The surface this nanobody covered on its target, a nuclear transport factor 2 family protein from Acidobacteriota, was made mostly of helices and loops, with hydrophobic side chains and prolines set among charged residues.

Target sequence: MRALVGLIACLLSACAWAQDVCRQIGADDCRDSIAFLHEFRAALEKNDKVAVALMLDYPVRATVKGKSKLVSRQGLLEHFDEIFDPATRCAILKSEDKDLFHNWQGYMIADGRIWWDKRAPKGTPKVKLADAEFVRLLPFHVITINNGGPTTVAACGGK

Starting nanobody: QVQLVESGGGLVQAGGSLRLSCTASGYIPRHNIMAWYRQAPGKERELVAAITGYGVIYYADSVKGRFTISRDNTKNTVSLQMDSLKPEDTAVYYCNALIMVWVDDPPEDFWGQGTQVTVSS

Modelled complex:
């Protein structure tokens, strides 16, 4: 009863679900990946293009004019609405933390609409990068956006 | 342009406690690592504890279970609660901020002036 109340008091929400899915995944940074996802969704929901752009690795893989390619920071900002089209935005915003997937490529949600992983900023000291505990502290960035096409997410009108 | 000001150092008996505080006097973006380093006389500076803007925490093995790092993003403050202090914890403690705005730009590395912690036997 008290343990159950403690879990509920933490949050009825993603905190409790993050604990469950992260036990299945088993990666040390799983909770941090979900925290990143929540901030990414928040920035997308507000349509804060600069906040979203700050959370991406560059070059980022995305689809522009029907072609999947590596997109620079400037290209991302120029093509923002094409990359984060309504279907892609909706799929990300309506995704559920319990559906988080992880492998050697990183974390993924929304049927692969976005992938994210740890990325060191260009010029991070090499001595810090050689420290596995420091590498755990590196920020996440979205590395691939599989934008375009209709969504299969029912909450987004897909059926 | 980011300046870090530490406080809370001093002299304490073994087994005692101190709380270090570090306040940033500039804008710190969310993508950052705030950390405490220490340097004892004749030794290299070592990472003691770190916390990210997302709340990921690191502790050196020598301080786990005794030290607690926390941050208050609304006040741009990071704190280090140091309990069960040992003479081996005697050092100058430095606040550090590694600021990472754009991943394709070099990070900025800022240091405080340090605060002395002395643990007597």
């Amino acid at each position: 009863m008290r343990a159950l109340v403690g879990l509920i008091a933490c949050l009825l929400s993603a905190c409790a679900w993050a604990q469950d899915v992260c036990r299945q995944i088993g990666a040390d940074d799983c909770r941090d990946s979900i925290a990143f996802l929540h901030e990414f969704r928040a920035a997308l929901e507000k349509n804060d293009k600069v906040a979203v752009a700050l959370m991406l690795d560059y070059p980022v893989r995305a689809t522009v004019k029907g072609k999947s390619k590596l997109v620079s920071r400037q290209g991302l900002l120029e093509h923002f609405d094409e990359i984060f089209d309504p279907a892609t935005r909706c799929a990300i915003l309506k995704s559920e933390d319990k559906d988080l997937f992880h492998n050697w490529q990183g974390y993924m949600i929304a049927d692969g609409r976005i992938w994210w992983d740890k990325r060191a900023p260009k010029g991070t000291p090499k001595v810090k990068l050689a420290d596995a505990e420091f590498v755990r502290l590196l920020p996440f960035h979205v590395i691939t956006i599989n934008n375009g096409g209709p969504t299969t997410v029912a909450a987004c009108g897909g059926k | 342009q980011v300046q870090l000001v530490e406080s809370g150092g001093g002299l304490v008996q073994a087994g005692g406690s101190l709380r270090l505080s570090c306040t940033a006097s500039g804008y710190i973006p969310r993508h950052n690592i705030m950390a405490w380093y220490r340097q004892a006389p004749g030794k290299e500076r070592e990472l003691v504890a770190a916390i990210t803007g997302y709340g990921v925490i690191y502790y050196a093995d020598s301080v786990k279970g005794r030290f607690t790092i926390s941050r208050d993003n609304t006040k741009n403050t990071v704190s280090l609660q140091m309990d069960s202090l040992k003479p081996e914890d005697t050092a100058v403690y430095y606040c550090n901020a590694l600021i990472m705005v754009w991943v394709d730009d070099p990070p900025e590395d800022f240091w405080g002036q340090g605060t002395q912690v002395t643990v007597s036997s």

Numbering runs sequentially along each chain and follows no antibody scheme. At the start, the binder's CDR1 and CDR2 lay around target E39, F134 and L137, while CDR3 reached target R73 and the loop from P121 to T124. All structures and binding effects here were computed rather than measured, so they may be mistaken.

## Trial 1: position 104

Swapping D to L at position 104 made predicted binding much weaker. This CDR3 aspartate had rested against target Y58 and formed a salt bridge with target R73. With leucine, the binder could not be placed reliably. Loss of the charge pairing was a plausible cause, and the starting design remained the current lead.

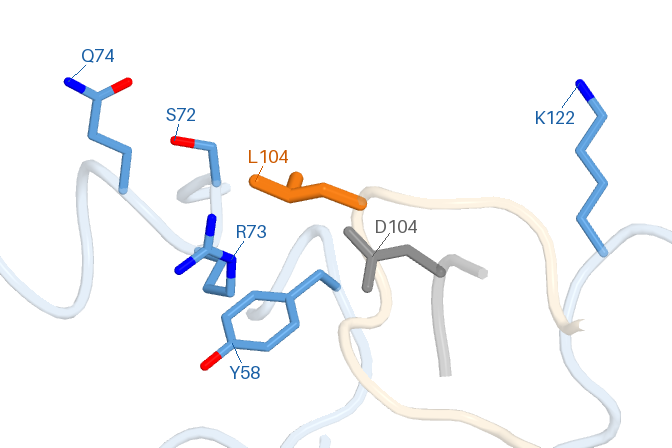
D to L at position 104, with the old side chain in gray, the new one in orange and target residues, including Y58 and R73, in blue. These views use one predicted model apiece and draw its polar contacts as dashes; the description keeps to bonds found in a majority of the models.

## Trial 2: positions 58, 105 and 107

The modelled outcome of Y to R at position 58, D to E at position 105 and P to D at position 107 was a greatly destabilized complex. Binder Y58 in CDR2 had touched target E133 and L137. In CDR3, D105 had paired with target R73, and P107 had lain along target P121, G123 and T124. No dependable arrangement emerged, and the blame could not be divided.

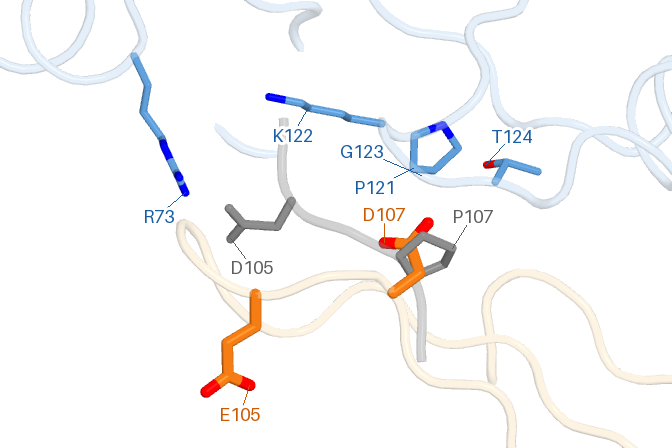
P to D at position 107 and D to E at position 105, laid onto the earlier pose beside target R73 and P121 to T124.

## Trial 3: position 103

Within CDR3, V to L at position 103 decreased the expected affinity. Valine had contacted target D57 and H141 and shared a backbone hydrogen bond with target K122. Leucine kept all of that and also reached target R119, A120 and P121. The added contact brought no benefit, perhaps because the larger side chain crowded the site.

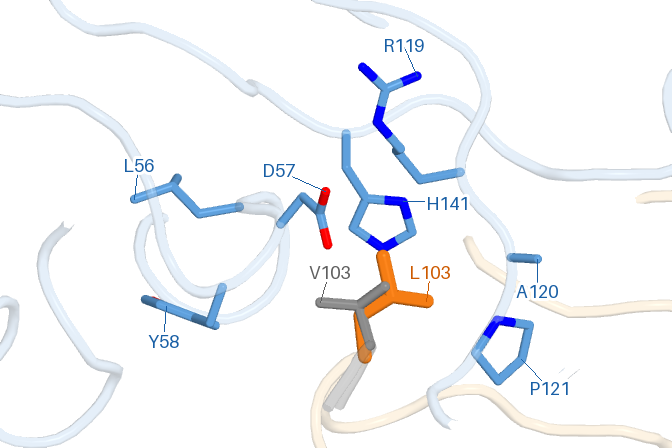
V to L at position 103, among target D57, R119, A120, P121 and H141.

## Trial 4: position 30

Swapping R to H at position 30 made little difference to computed binding. The CDR1 arginine had formed a salt bridge with target E39, whereas histidine only grazed it, which suggested that this particular charge pair was replaceable. The swap was not kept.

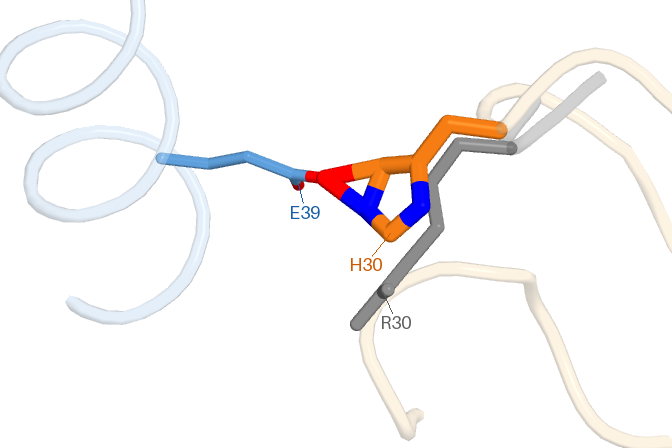
R to H at position 30, beside target E39.

## Trial 5: positions 52, 98 and 107

Together, T to I at position 52, L to F at position 98 and P to L at position 107 strongly destabilized the predicted complex. The original residues had met target L137, F134 and the P121 loop, respectively. Although all the replacements were hydrophobic, the variant had no trustworthy placement, so any clash remained a guess.

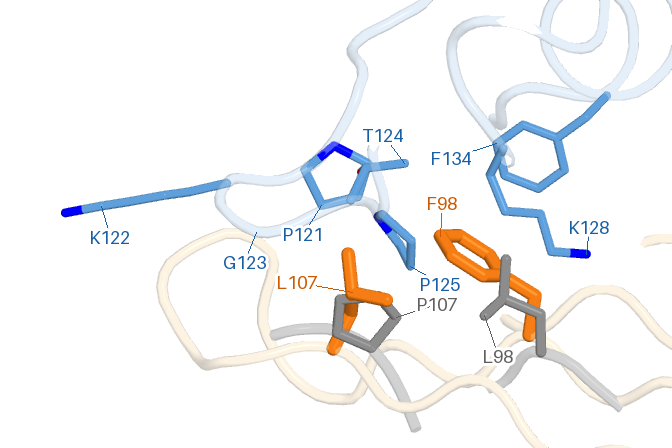
P to L at position 107 and L to F at position 98, with target P121 to P125, K128 and F134.

## Trial 6: position 54

Within CDR2, Y to F at position 54 left the predicted affinity about the same. Both rings leaned on target E39, so the tyrosine hydroxyl seemed to add little in this setting. The starting design stayed the current lead.

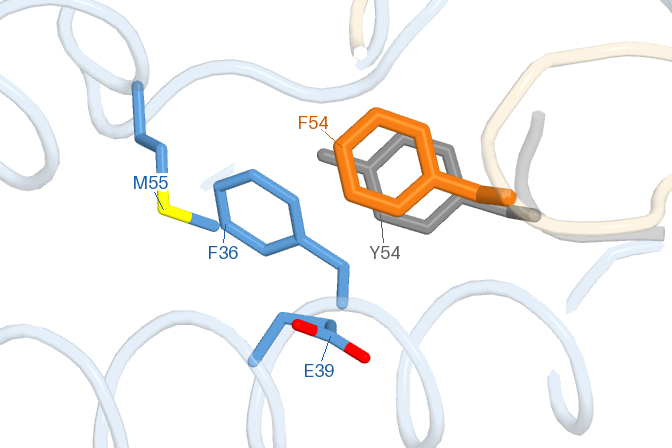
Y to F at position 54, near target F36, E39 and M55.

## Trial 7: positions 98, 103 and 105

Combining L to M at position 98, V to H at position 103 and D to W at position 105 made modelled binding far weaker. These CDR3 positions had engaged target F134, the D57 and H141 patch, and R73. No reliable complex was found. Removing an acid beside R73 and enlarging residue 103 were both suspects, but neither was isolated.

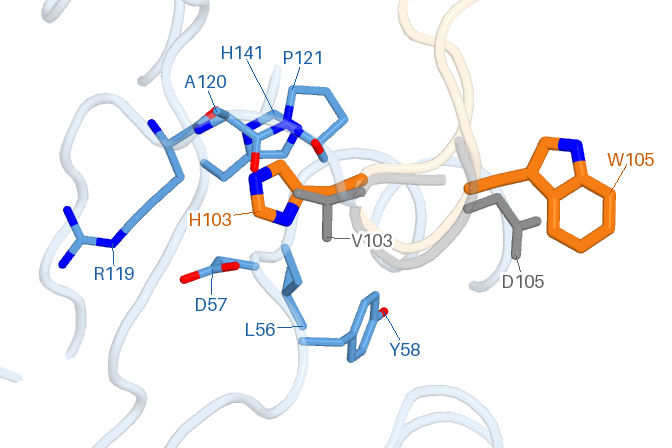
V to H at position 103 and D to W at position 105, with target D57, Y58, P121 and H141.

## Trial 8: positions 52, 102 and 105

The computed result of T to A at position 52, W to L at position 102 and D to E at position 105 was a much less stable complex. Binder W102 in CDR3 had spanned target A53, L54, Y58 and R73, a patch that leucine probably could not cover. That stayed an inference, since the variant's position was uncertain and the residues facing target L137 and R73 had changed too.

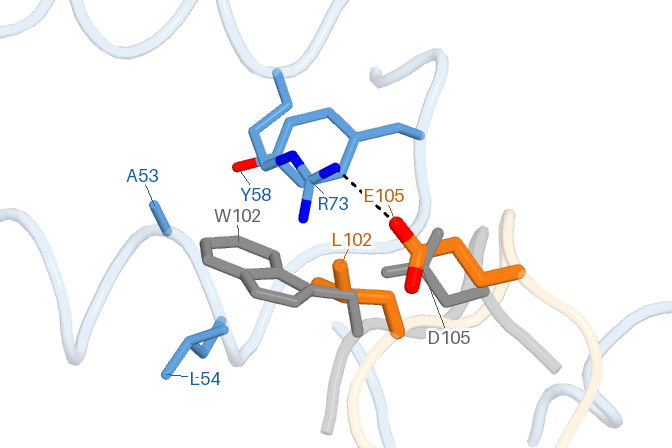
W to L at position 102 and D to E at position 105, against target A53, L54, Y58 and R73.

## Trial 9: position 107

Within CDR3, P to K at position 107 sharply decreased the expected affinity. Proline had fitted against target P121, G123 and T124, and the lysine variant found no convincing fit. Proline offers a compact nonpolar ring and restrains the backbone, and either property could have mattered.

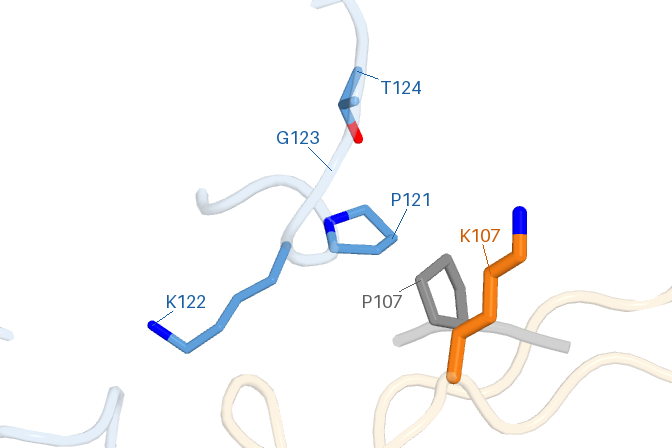
P to K at position 107, alongside target P121 to T124.

## Trial 10: positions 52, 54 and 106

Swapping T to L at position 52, Y to V at position 54 and P to S at position 106 made predicted binding much weaker. The CDR2 residues had contacted target L137 and E39, while P106 in CDR3 had only brushed target K122. The new contacts could not be established. A lost aromatic ring or a looser CDR3 might have contributed.

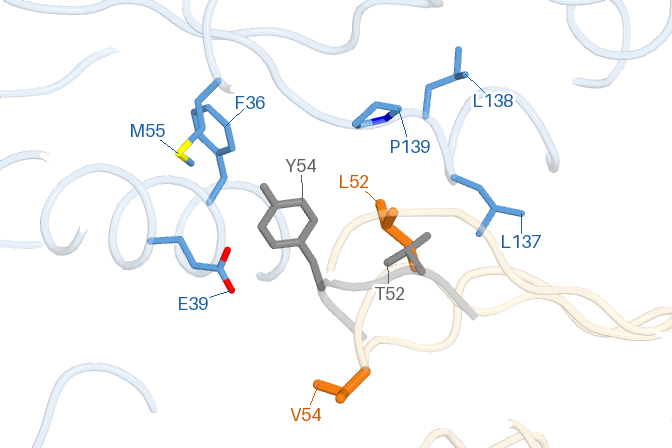
T to L at position 52 and Y to V at position 54, laid onto the earlier pose near target E39, L137 and P139.

## Trial 11: positions 57, 102 and 105

The modelled outcome of I to L at position 57, W to D at position 102 and D to V at position 105 was severe destabilization. Binder I57 in CDR2 had made no lasting target contact, so suspicion fell on losing the tryptophan's broad surface and an acidic partner of target R73. There was no dependable structure to check this against.

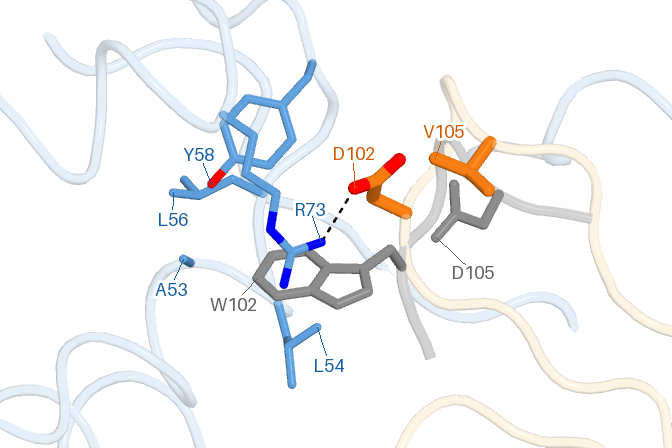
W to D at position 102 and D to V at position 105, with target A53, L54, Y58 and R73.

## Trial 12: position 107

On its own, P to L at position 107 greatly decreased the binder's computed affinity. As with lysine, proline's fit against the target P121 loop gave way to an uncertain placement. Hydrophobicity was apparently not enough, which pointed to proline's shape or rigidity. This swap alone could have accounted for trial 5.

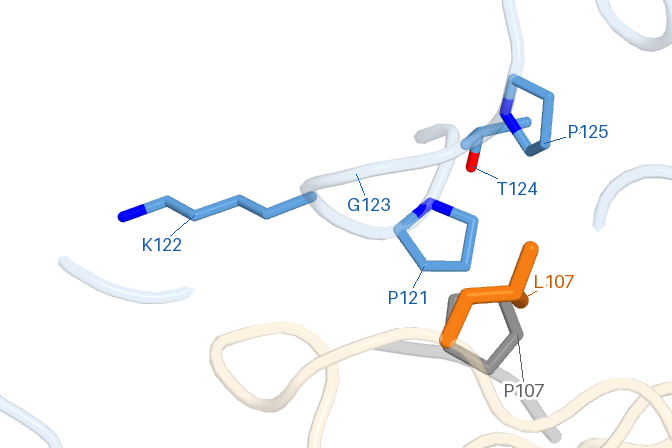
P to L at position 107, alongside target P121 to P125.

## Trial 13: position 52

Swapping T to N at position 52 made predicted binding stronger. Threonine had simply rested on target L137. Asparagine kept that contact and added a hydrogen bond to the L137 backbone, while nearby binder Y54 gained one to target E39. The amide probably reached a polar group that the shorter threonine could not. This variant became the current lead.

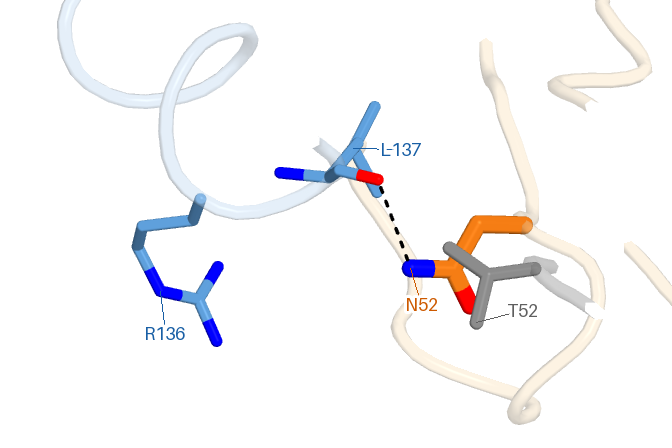
T to N at position 52, next to target R136 and L137.

## Trial 14: positions 31, 58 and 103

Together, H to Y at position 31, Y to H at position 58 and V to E at position 103 heavily destabilized the modelled complex. Binder residue 31 still touched target P139, and H58 gained a hydrogen bond to target D131. E103 bonded to the backbone of target Y58 but put a negative charge close to target D57, and binder W102 lost contact with target Y58. Repulsion was a reasonable but unproven explanation.

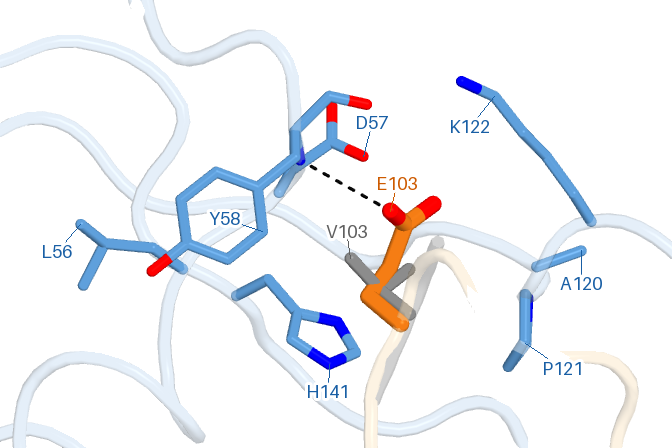
V to E at position 103, among target D57, Y58, K122 and H141.

## Trial 15: position 30

Within CDR1, R to N at position 30 decreased the expected affinity. The salt bridge with target E39 became a hydrogen bond. Elsewhere, binder V56 picked up target R136, but L98 lost target F134 and P107 lost target G123 and T124. Since histidine had been tolerated without the salt bridge, these distant losses may have mattered more than the charge.

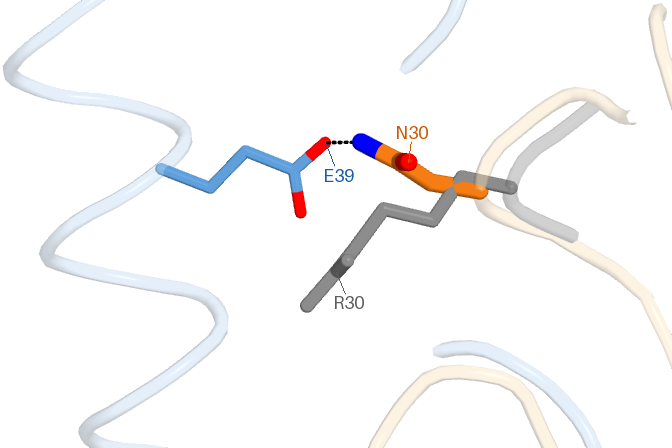
R to N at position 30, beside target E39.

## Trial 16: positions 33, 50 and 103

Combining I to L at position 33, A to S at position 50 and V to L at position 103 made computed binding far weaker. I33 in CDR1 had sat on target F134 and L137, and A50 in CDR2 had skimmed L137. The variant could not be positioned with confidence. Leucine at 103 had already been unfavorable alone, but the share of the other swaps was unknown.

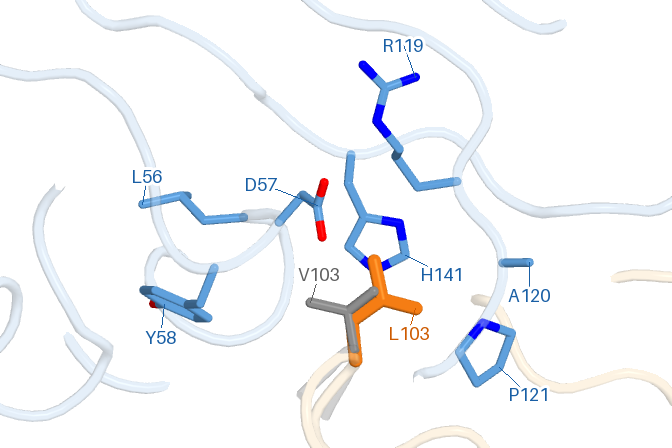
V to L at position 103, with target D57, Y58, P121 and H141.

## Trial 17: positions 54, 100 and 103

The predicted outcome of Y to F at position 54, M to W at position 100 and V to P at position 103 was a more stable complex, which became the current lead. F54 gave up the hydrogen bond to target E39 but lay against both E39 and P139. W100 covered target P121 and P139, as methionine had. P103 kept target H141 while losing D57, Y58 and the backbone bond to K122. Binder H31 gained a hydrogen bond to target H141, and A50 settled against target L137 as N52 and V56 stopped packing there.

Aromatic rings often stack well on prolines, and P103 might have stiffened CDR3, but no single swap could take the credit.

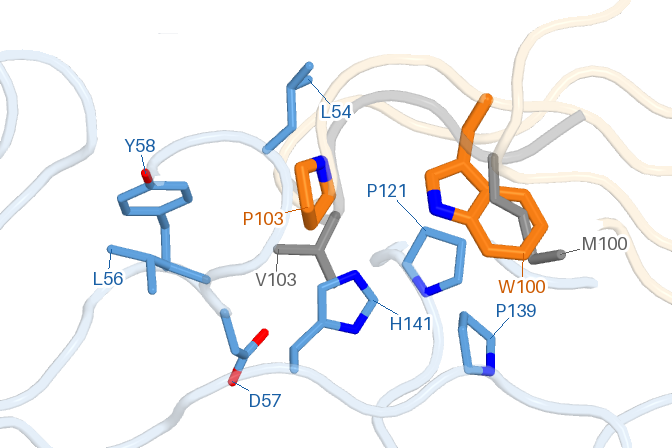
V to P at position 103 and M to W at position 100, with target D57, P121, P139 and H141.

## Trial 18: position 53

Within CDR2, G to P at position 53 decreased the modelled affinity. Neither residue touched the target consistently, but binder A50 lost target L137 and F54 lost target P139, while V56 regained L137. The effect was probably indirect, with proline restricting a turn that glycine had allowed. The swap was dropped.

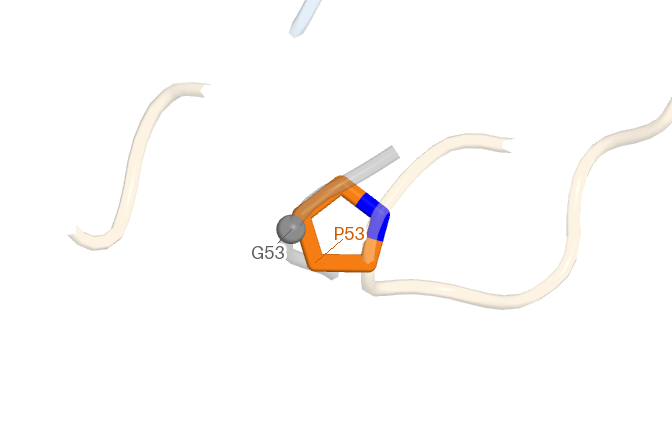
G to P at position 53, with no target residue close enough to be drawn.

## The final design and what the target favored

The best design came from trial 17. It carried T to N at position 52, Y to F at position 54, M to W at position 100 and V to P at position 103.

Final nanobody: QVQLVESGGGLVQAGGSLRLSCTASGYIPRHNIMAWYRQAPGKERELVAAINGFGVIYYADSVKGRFTISRDNTKNTVSLQMDSLKPEDTAVYYCNALIWVWPDDPPEDFWGQGTQVTVSS

Its predicted binding was far better than the starting design's, with moderate confidence in the interface. The final model also showed target K128 hydrogen bonding with binder Y37 and N96 and forming a salt bridge with D109, contacts that could not be traced to a particular swap.

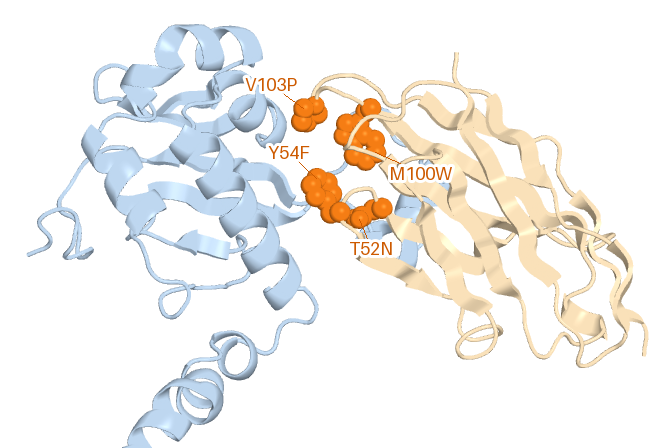
The whole final complex, with the target in pale blue, the binder in pale orange and the side chains that differ from the start as orange spheres.

The predictions favored a CDR3 with proline at 107 against the target P121 loop and aspartate at 104 facing target R73, both supported by single swaps. Tryptophan at 102 over target A53 and L54 and a second aspartate at 105 also looked important, though they were only changed in combinations. Around target F134 and L137, the favored design kept hydrophobic I33 and L98 and used asparagine at 52 to reach the backbone. Aromatic rings at 54 and 100 with proline at 103 were favored as a set.

The predictions argued against leucine at 104, lysine or leucine at 107, proline at 53 and asparagine at 30. Position 103 seemed best kept compact, and probably free of negative charge so close to target D57.